The target was the pEK499-p136 HEPN domain-containing protein from the Chryseobacterium group.

Target sequence: MSYYTQQEYDFVQRTKIILEQYQKLKISANEKYEITLLINCFTGLLILPQQYWFDNLPNEIISEKEWGIKTEYINIIAGNNKSVKEIVRHLRNSVAHYKFEVFENQKKEIKSIKFKDYTTNGVITFEGEVPVKNLNIFLNKFSNWFLEEMKK

Starting minibinder sequence: SDKKRRRELLRRRFFSAWESFDKPIIPILRRIQSGGGDREKAIKKFRKATAKFHKELILFIKLFD

Here is the predicted structure of the unmutated complex.
Amino acid sequence: MSYYTQQEYDFVQRTKIILEQYQKLKISANEKYEITLLINCFTGLLILPQQYWFDNLPNEIISEKEWGIKTEYINIIAGNNKSVKEIVRHLRNSVAHYKFEVFENQKKEIKSIKFKDYTTNGVITFEGEVPVKNLNIFLNKFSNWFLEEMKK
Amino acid sequence: SDKKRRRELLRRRFFSAWESFDKPIIPILRRIQSGGGDREKAIKKFRKATAKFHKELILFIKLFD
């Protein structure tokens, strides 16, 4: 195992802990914790690990039960390939190019995040809107999968 | 290649910045959860630390490509 693999493992493990503690905060809407932490966590988990880890993601159709994401959240996906691997690839591209938007409810609580991906010519290849609750489930499932993959 | 080496150097710099963020942020989150008398001060520290790290993350993303 290389020095970088240990750093990636430590990063994923500690990010999972931060996300868990973030979700446990019992605070009012006007004391809501920073959206910036959530953005840091999902961006980091999707961007920082080396690409070859993501090649091992399963080709199964994504589901709420296993991954927190319903196929109904996906409005556009090129090739109609709703596998876990393909969706995560689009999510990774989306965050790498800052092609995502945060939506709030009337109380200024974060409701959902919309992710978009494009070809180099600007043609849209992915659009999906994930409720924050489901995004948190996805990040937990994804980080657990990643930690198990790194132990192999 | 020079691109591969540049990306590796940037990843090393990012991991170092992340470790500097990670160590203090977990105790801050625990203090916020416990709800003691300094909760507002801890929330302010949390917001400042996350905003600071966000700038490091954005820089990493921009330079990695």
């Amino acid at each position: 195992m290389s020095y970088y693999t240990q750093q990636e493992y430590d990063f994923v493990q500690r990010t999972k802990i931060i996300l868990e503690q973030y979700q446990k905060l019992k605070i009012s809407a006007n004391e809501k914790y920073e959206i910036t932490l959530l953005i840091n966590c999902f961006t980091g988990l999707l961007i920082l690990p080396q690409q070859y880890w993501f090649d091992n993601l399963p080709n199964e159709i994504i589901s709420e039960k296993e991954w927190g994401i319903k196929t109904e959240y996906i409005n556009i996906i090129a090739g109609n390939n709703k596998s876990v691997k393909e969706i995560v690839r689009h999510l990774r591209n989306s965050v790498a190019h800052y092609k995502f938007e945060v939506f709030e409810n009337q109380k200024k609580e974060i409701k959902s995040i919309k992710f978009k991906d494009y070809t180099t010519n600007g043609v849209i290849t992915f659009e999906g809107e994930v409720p924050v609750k489901n995004l948190n489930i996805f990040l937990n499932k994804f980080s657990n999968w990643f930690l198990e993959e790194m132990k192999k | 290649s020079d691109k591969k080496r540049r990306r590796e150097l940037l990843r090393r710099r990012f991991f170092s910045a992340w470790e500097s963020f990670d160590k203090p942020i977990i105790p801050i989150l625990r203090r916020i959860q416990s709800g003691g008398g300094d909760r507002e001060k801890a929330i302010k520290k949390f917001r400042k630390a996350t905003a600071k790290f966000h700038k490091e993350l954005i820089l990493f993303i921009k330079l990695f490509d």

Every structure and binding outcome described here was computed rather than measured.

## Trial 1: R47K and T50Y

For the R47K and T50Y variant, predicted affinity fell sharply relative to the starting design, the current lead. On binder helix 2, Arg47 had formed a salt bridge with target Glu34 and a hydrogen bond to the Lys32 backbone, while Thr50 lay against target Leu37. The variant could not be placed reliably, so crowding by the much larger tyrosine was only a possible cause.

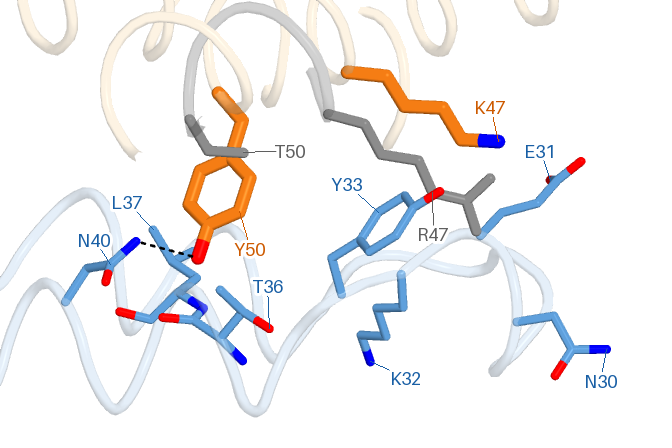
T50Y and R47K near target Lys32, Leu37 and Asn40, with old side chains gray, new ones orange and target residues blue. In every panel, a dashed line is a polar contact in that particular model; the discussion ignores those that don't recur across predictions.

## Trial 2: D22Y, Q33H, F53M and D65E

The D22Y, Q33H, F53M and D65E variant was predicted to be less able to bind. Asp22, on binder helix 1, had paired with target Arg14, a salt bridge that neutral tyrosine could not make. Binder Gln33 and Phe53 had touched target Leu25 and Asn40, respectively, and Asp65 had no lasting partner. No dependable model emerged to separate the effects.

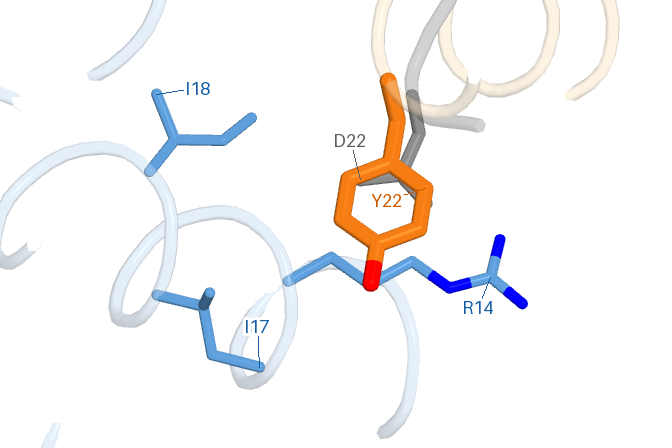
D22Y beside target Arg14, Ile17 and Ile18.

## Trial 3: R30H, I32L, R39M and R47K

Together, R30H, I32L, R39M and R47K rendered the binder less potent in the prediction. Methionine removed the charge through which binder Arg39 had paired with target Glu31, and the mutations also altered the binder residues facing target Gln21, Leu25 and Glu34. The binding mode became uncertain, leaving the cause unresolved.

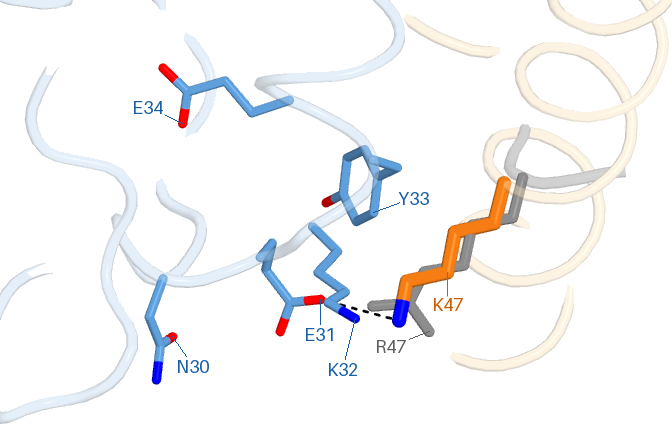
R47K near target Lys32, Tyr33 and Glu34.

## Trial 4: L57Y and I58L

With L57Y and I58L, predicted binding was essentially unchanged from the current lead, which stayed in place. Binder Leu57 had rested on target Asn40 and Thr43. Tyrosine kept Thr43, reached Ile39, Val95 and Tyr98, and hydrogen-bonded to the Val95 backbone, while binder Leu58 preserved the contact with Tyr98. Losses elsewhere, including binder Phe60 against target Leu48, may have offset these gains.

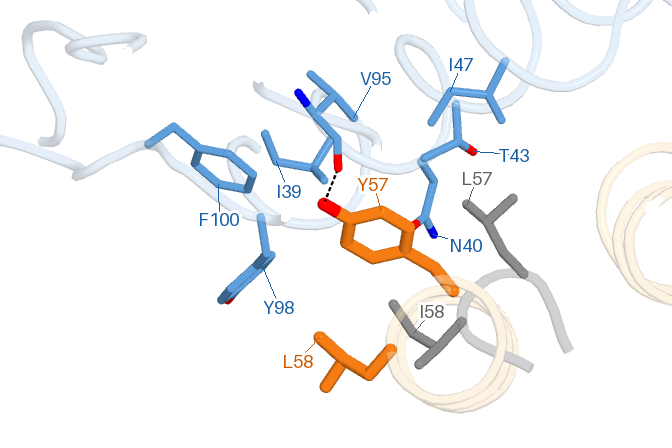
L57Y and I58L near target Ile39, Thr43, Val95 and Tyr98.

## Trial 5: I58K and I61L

The binder with I58K and I61L was predicted to outbind the current lead by a wide margin, and it took over that role. Near the end of helix 2, Ile61 had touched only target Ala96; leucine also reached Thr43 and Tyr98. Branching farther from the backbone, leucine may have fitted this patch better, and both new residues favor helices more than isoleucine does. Binder Lys58 still lay against Tyr98, and Trp18 left target Arg14 for Asn40, Cys41 and Gly44. Neither mutation was tested alone.

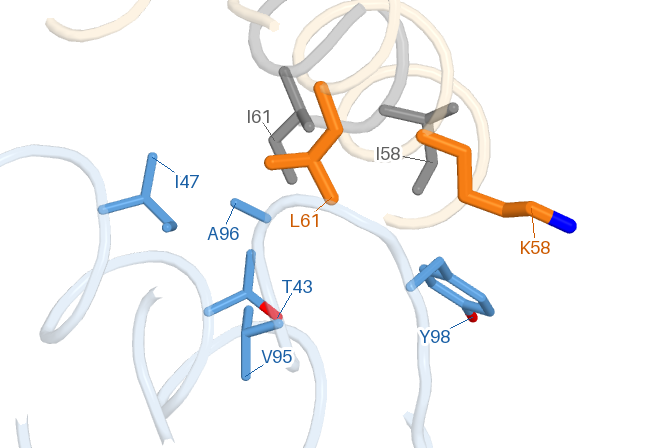
I61L and I58K near target Thr43, Ala96 and Tyr98.

## Trial 6: R11A, E19Y, K23R and L57I

For R11A, E19Y, K23R and L57I, the prediction was much worse binding. Binder Arg11 had packed against target Leu48 and hydrogen-bonded to its backbone, whereas alanine touched only Tyr4. Binder Tyr19 lost the glutamate's salt bridge to target Arg14, and Arg23 made no lasting contact. Binder Ile57 kept the leucine's partners, but Trp18 slipped back to Arg14. The lost polar anchors plausibly contributed.

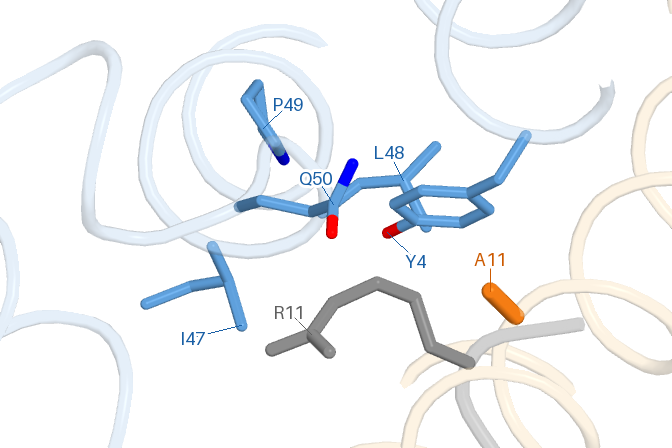
R11A near target Tyr4 and Leu48.

## Trial 7: F21Y, R39K, F46L and T50N

For the F21Y, R39K, F46L and T50N variant, computed affinity rose, making it the current lead. Binder Phe21 had only grazed target Leu37 and Asn40; tyrosine, with its added hydroxyl, packed against Asn40 and hydrogen-bonded to it. Binder Asn50 retained the threonine's contacts with target Thr36, Leu37 and Asn40, while Lys39 and Leu46 made no persistent contact. The new hydrogen bond was a plausible source of the gain, although it was not isolated.

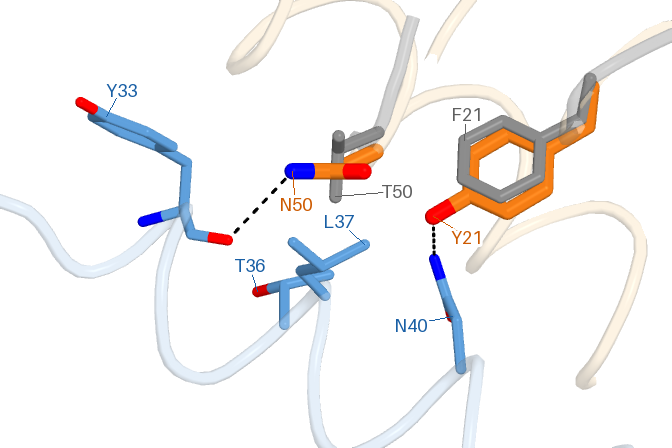
T50N and F21Y near target Thr36, Leu37 and Asn40.

## Trial 8: F15S, W18S, Y21L and L29Q

The F15S, W18S, Y21L and L29Q variant was expected to be far less able to bind, and it had no well-defined position on the target. Binder Phe15 and Trp18 had both covered target Phe11 and Leu48, a nonpolar surface that small, polar serines would probably leave exposed. Leucine could not repeat the hydrogen bond from binder Tyr21 to target Asn40, and glutamine placed an amide where Leu29 had met target Ile18 and Leu37.

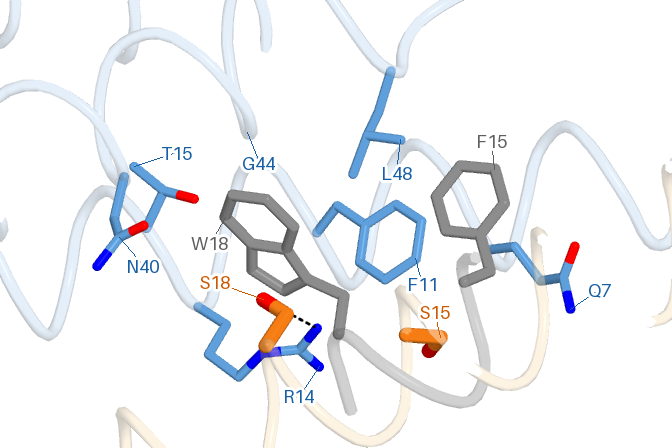
W18S and F15S near target Phe11, Gly44 and Leu48.

## Trial 9: Y21D, L29V, I43L and R47D

Y21D, L29V, I43L and R47D rendered the binder much less potent in the calculation, with no trustworthy model of the complex. Aspartate removed the ring that binder Tyr21 had laid against target Asn40, and valine shortened the side chain facing target Ile18, Gln21 and Leu37. Binder Ile43 and Arg47 had made little or no contact in this lead, which suggested that the helix 1 mutations mattered more.

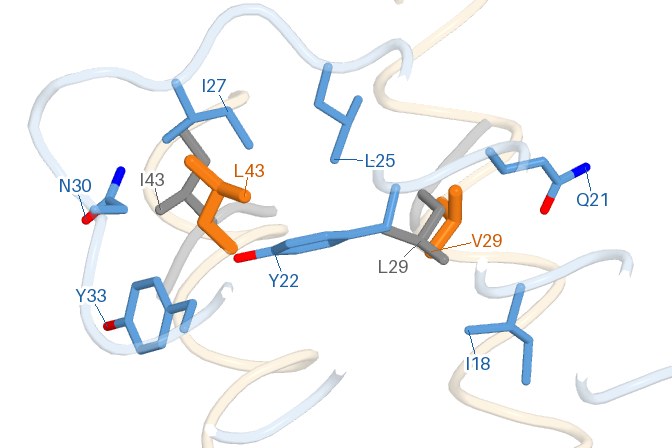
L29V and I43L near target Ile18, Gln21 and Ile27.

## Trial 10: L10F and I43L

With L10F and I43L, predicted binding improved, and the pair was carried forward in the current lead. Binder Ile43 had merely brushed target Glu31, whereas leucine found a nonpolar partner in Ile27. Binder Phe10 skimmed target Ile47, and Arg11 exchanged its hydrogen bond to the Leu48 backbone for one to Thr5 and a salt bridge with Glu8. I43L had also appeared in trial 9, showing how a combined result could hide an acceptable mutation.

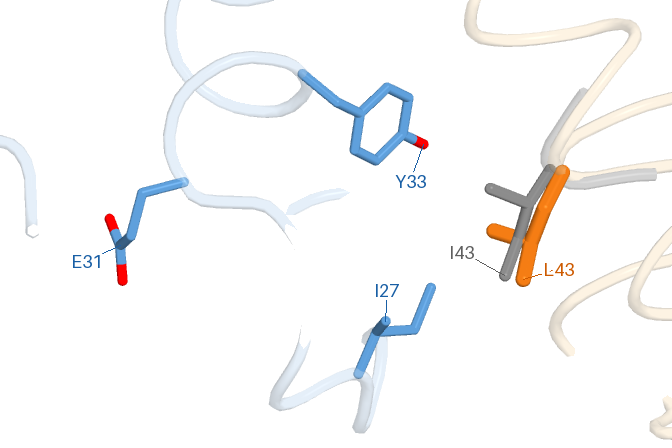
I43L near target Ile27 and Glu31.

## Trial 11: F15T and L61K

The binder with F15T and L61K was predicted to underperform the current lead badly. Binder Phe15 had spanned target Gln7, Glu8, Phe11 and Leu48, but threonine reached only Phe11. Binder Lys61 lay against target His97 and Tyr98 instead of Ala96. Both mutations removed hydrophobic packing, and either could have been costly.

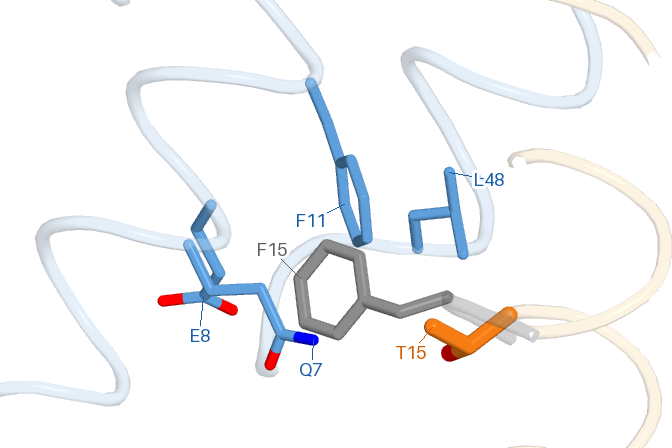
F15T near target Gln7, Glu8, Phe11 and Leu48.

## Trial 12: F14Y and Q33S

For F14Y and Q33S, the forecast was far weaker binding. Binder Phe14 had nestled among target Phe11, Gly44, Ile47 and Leu48, while tyrosine kept only Leu48. Binder Ser33, like the glutamine, made just glancing contact. The likelier cause was therefore the added hydroxyl, which seemed to suit this nonpolar site poorly, unlike the polar site beside target Asn40.

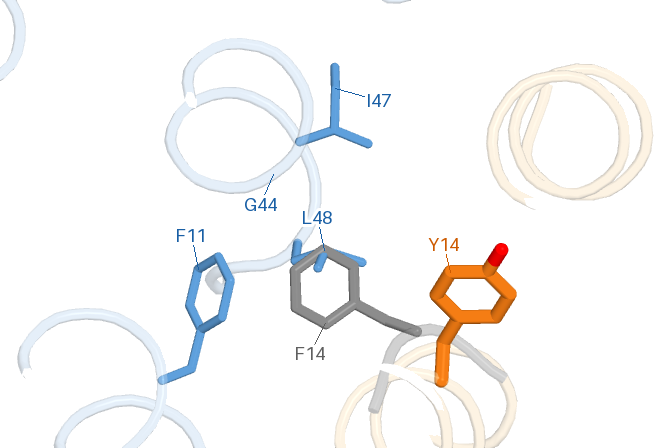
F14Y near target Phe11, Gly44, Ile47 and Leu48.

## Trial 13: F15L and L61K

For the F15L and L61K variant, modelled affinity fell steeply. Binder Leu15 retained only target Leu48, and Lys61 again left Ala96, this time touching Tyr98. Hydrophobicity alone evidently did not reproduce the phenylalanine's reach. Because trial 11 also contained L61K, however, the lysine could have accounted for much of both losses.

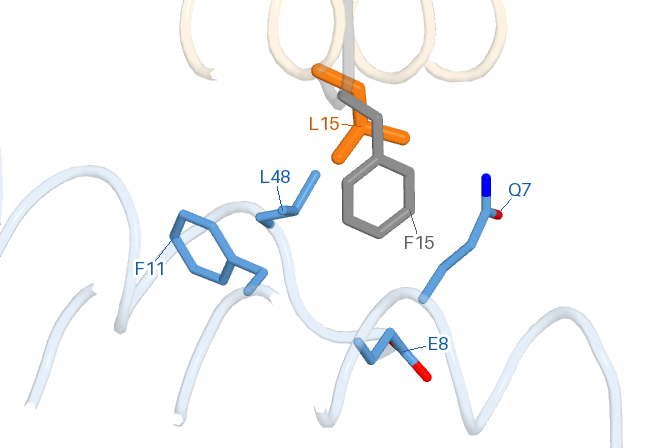
F15L near target Gln7, Glu8, Phe11 and Leu48.

## Trial 14: D22F, R47Y, H54Y and L57H

The D22F, R47Y, H54Y and L57H variant was predicted to be much less able to bind, and its placement was uncertain. Phenylalanine removed the charge that paired binder Asp22 with target Arg14. Binder His54 had hydrogen-bonded to target Asn40 and Tyr98, an arrangement that the longer tyrosine might not preserve. Binder Arg47 had touched target Tyr33, and Leu57 had met Asn40 and Thr43. Since tyrosine was tolerated at position 57 in trial 4, bulk there was an unlikely explanation.

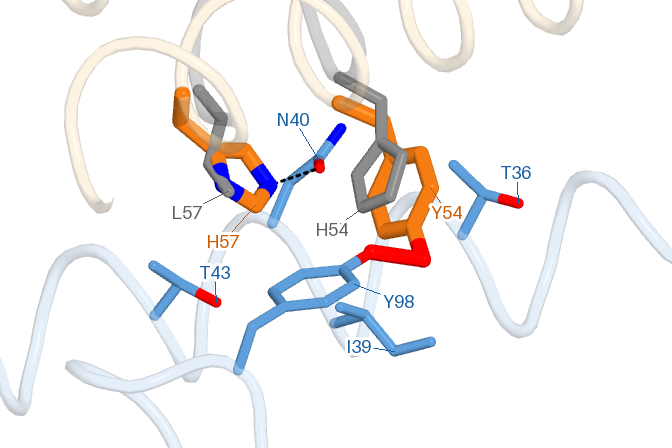
H54Y and L57H near target Asn40, Thr43 and Tyr98.

## Trial 15: R11E, L46M, N50L and F60I

R11E, L46M, N50L and F60I rendered the binder far less potent in the prediction. Reversing the charge at binder position 11 removed the salt bridge to target Glu8 and the hydrogen bonds to Thr5 and Gln7, and neighboring Phe15 lost Glu8 and Phe11. On helix 2, Met46 gained target Tyr22, Leu50 lost Thr36, and Ile60 gave up a faint contact with Ile47. As in trial 6, replacing Arg11 was a plausible but unproven cause.

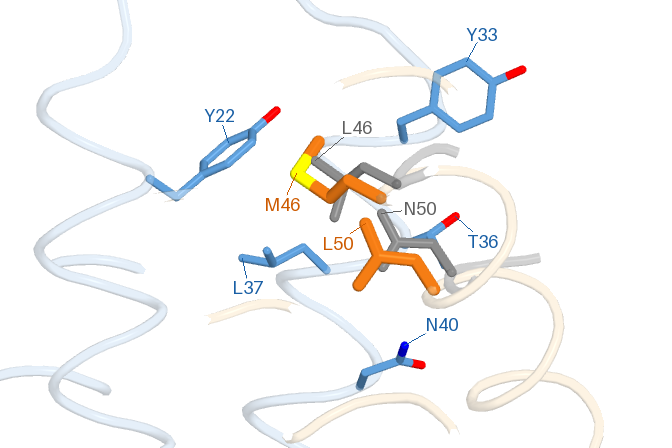
N50L and L46M near target Tyr22, Thr36 and Leu37.

## Trial 16: R31K and I32L

With R31K and I32L, predicted binding weakened relative to the current lead. Binder position 31 had no stable partner before or after, and Leu32 touched target Leu25 as isoleucine had. These local contacts did not explain the decline, although elsewhere binder Leu43 lost target Ile27 and Trp18 lost its hydrogen bond to the Asn40 backbone.

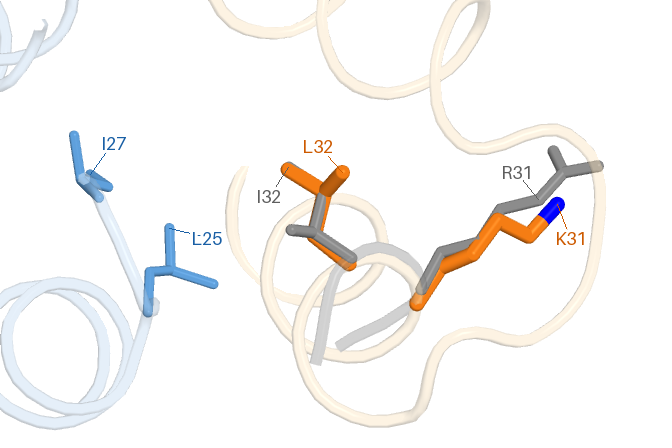
I32L and R31K near target Leu25 and Ile27.

## The final design

The best design came from trial 10. It carried L10F, F21Y, R39K, I43L, F46L, T50N, I58K and I61L, had a confidently modelled interface, and was predicted to bind far better than the starting design.

Final sequence: SDKKRRRELFRRRFFSAWESYDKPIIPILRRIQSGGGDKEKALKKLRKANAKFHKELKLFLKLFD

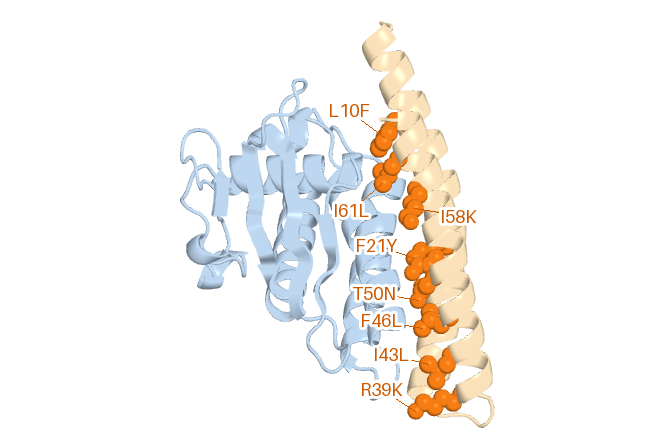
The whole final complex, with the target pale blue, the binder pale orange and side chains that differ from the start shown as orange spheres.

## What the predictions favored

The predictions favored an aromatic core on binder helix 1, with Phe14, Phe15 and Trp18 covering target Phe11, Gly44, Ile47 and Leu48. Complementary charges flanked it: binder Arg11 met target Glu8, and Glu19 and Asp22 met target Arg14. Farther along, aliphatic side chains at binder positions 25, 26, 29, 32 and 43 covered target Ile17, Ile18, Leu25 and Ile27.

Target Asn40 attracted hydrogen-bonding partners, including binder Tyr21, His54 and the backbone at position 50, where threonine or asparagine fitted. The end of helix 2 favored Leu61 against target Ala96, together with Lys58 along Tyr98.

Predicted losses accompanied smaller or more polar residues in the aromatic core, even a single hydroxyl at position 14, as well as lysine at 61, larger side chains at 50 and removal of the flanking charges. Because the mutations were always tried in groups, these preferences remained inferences.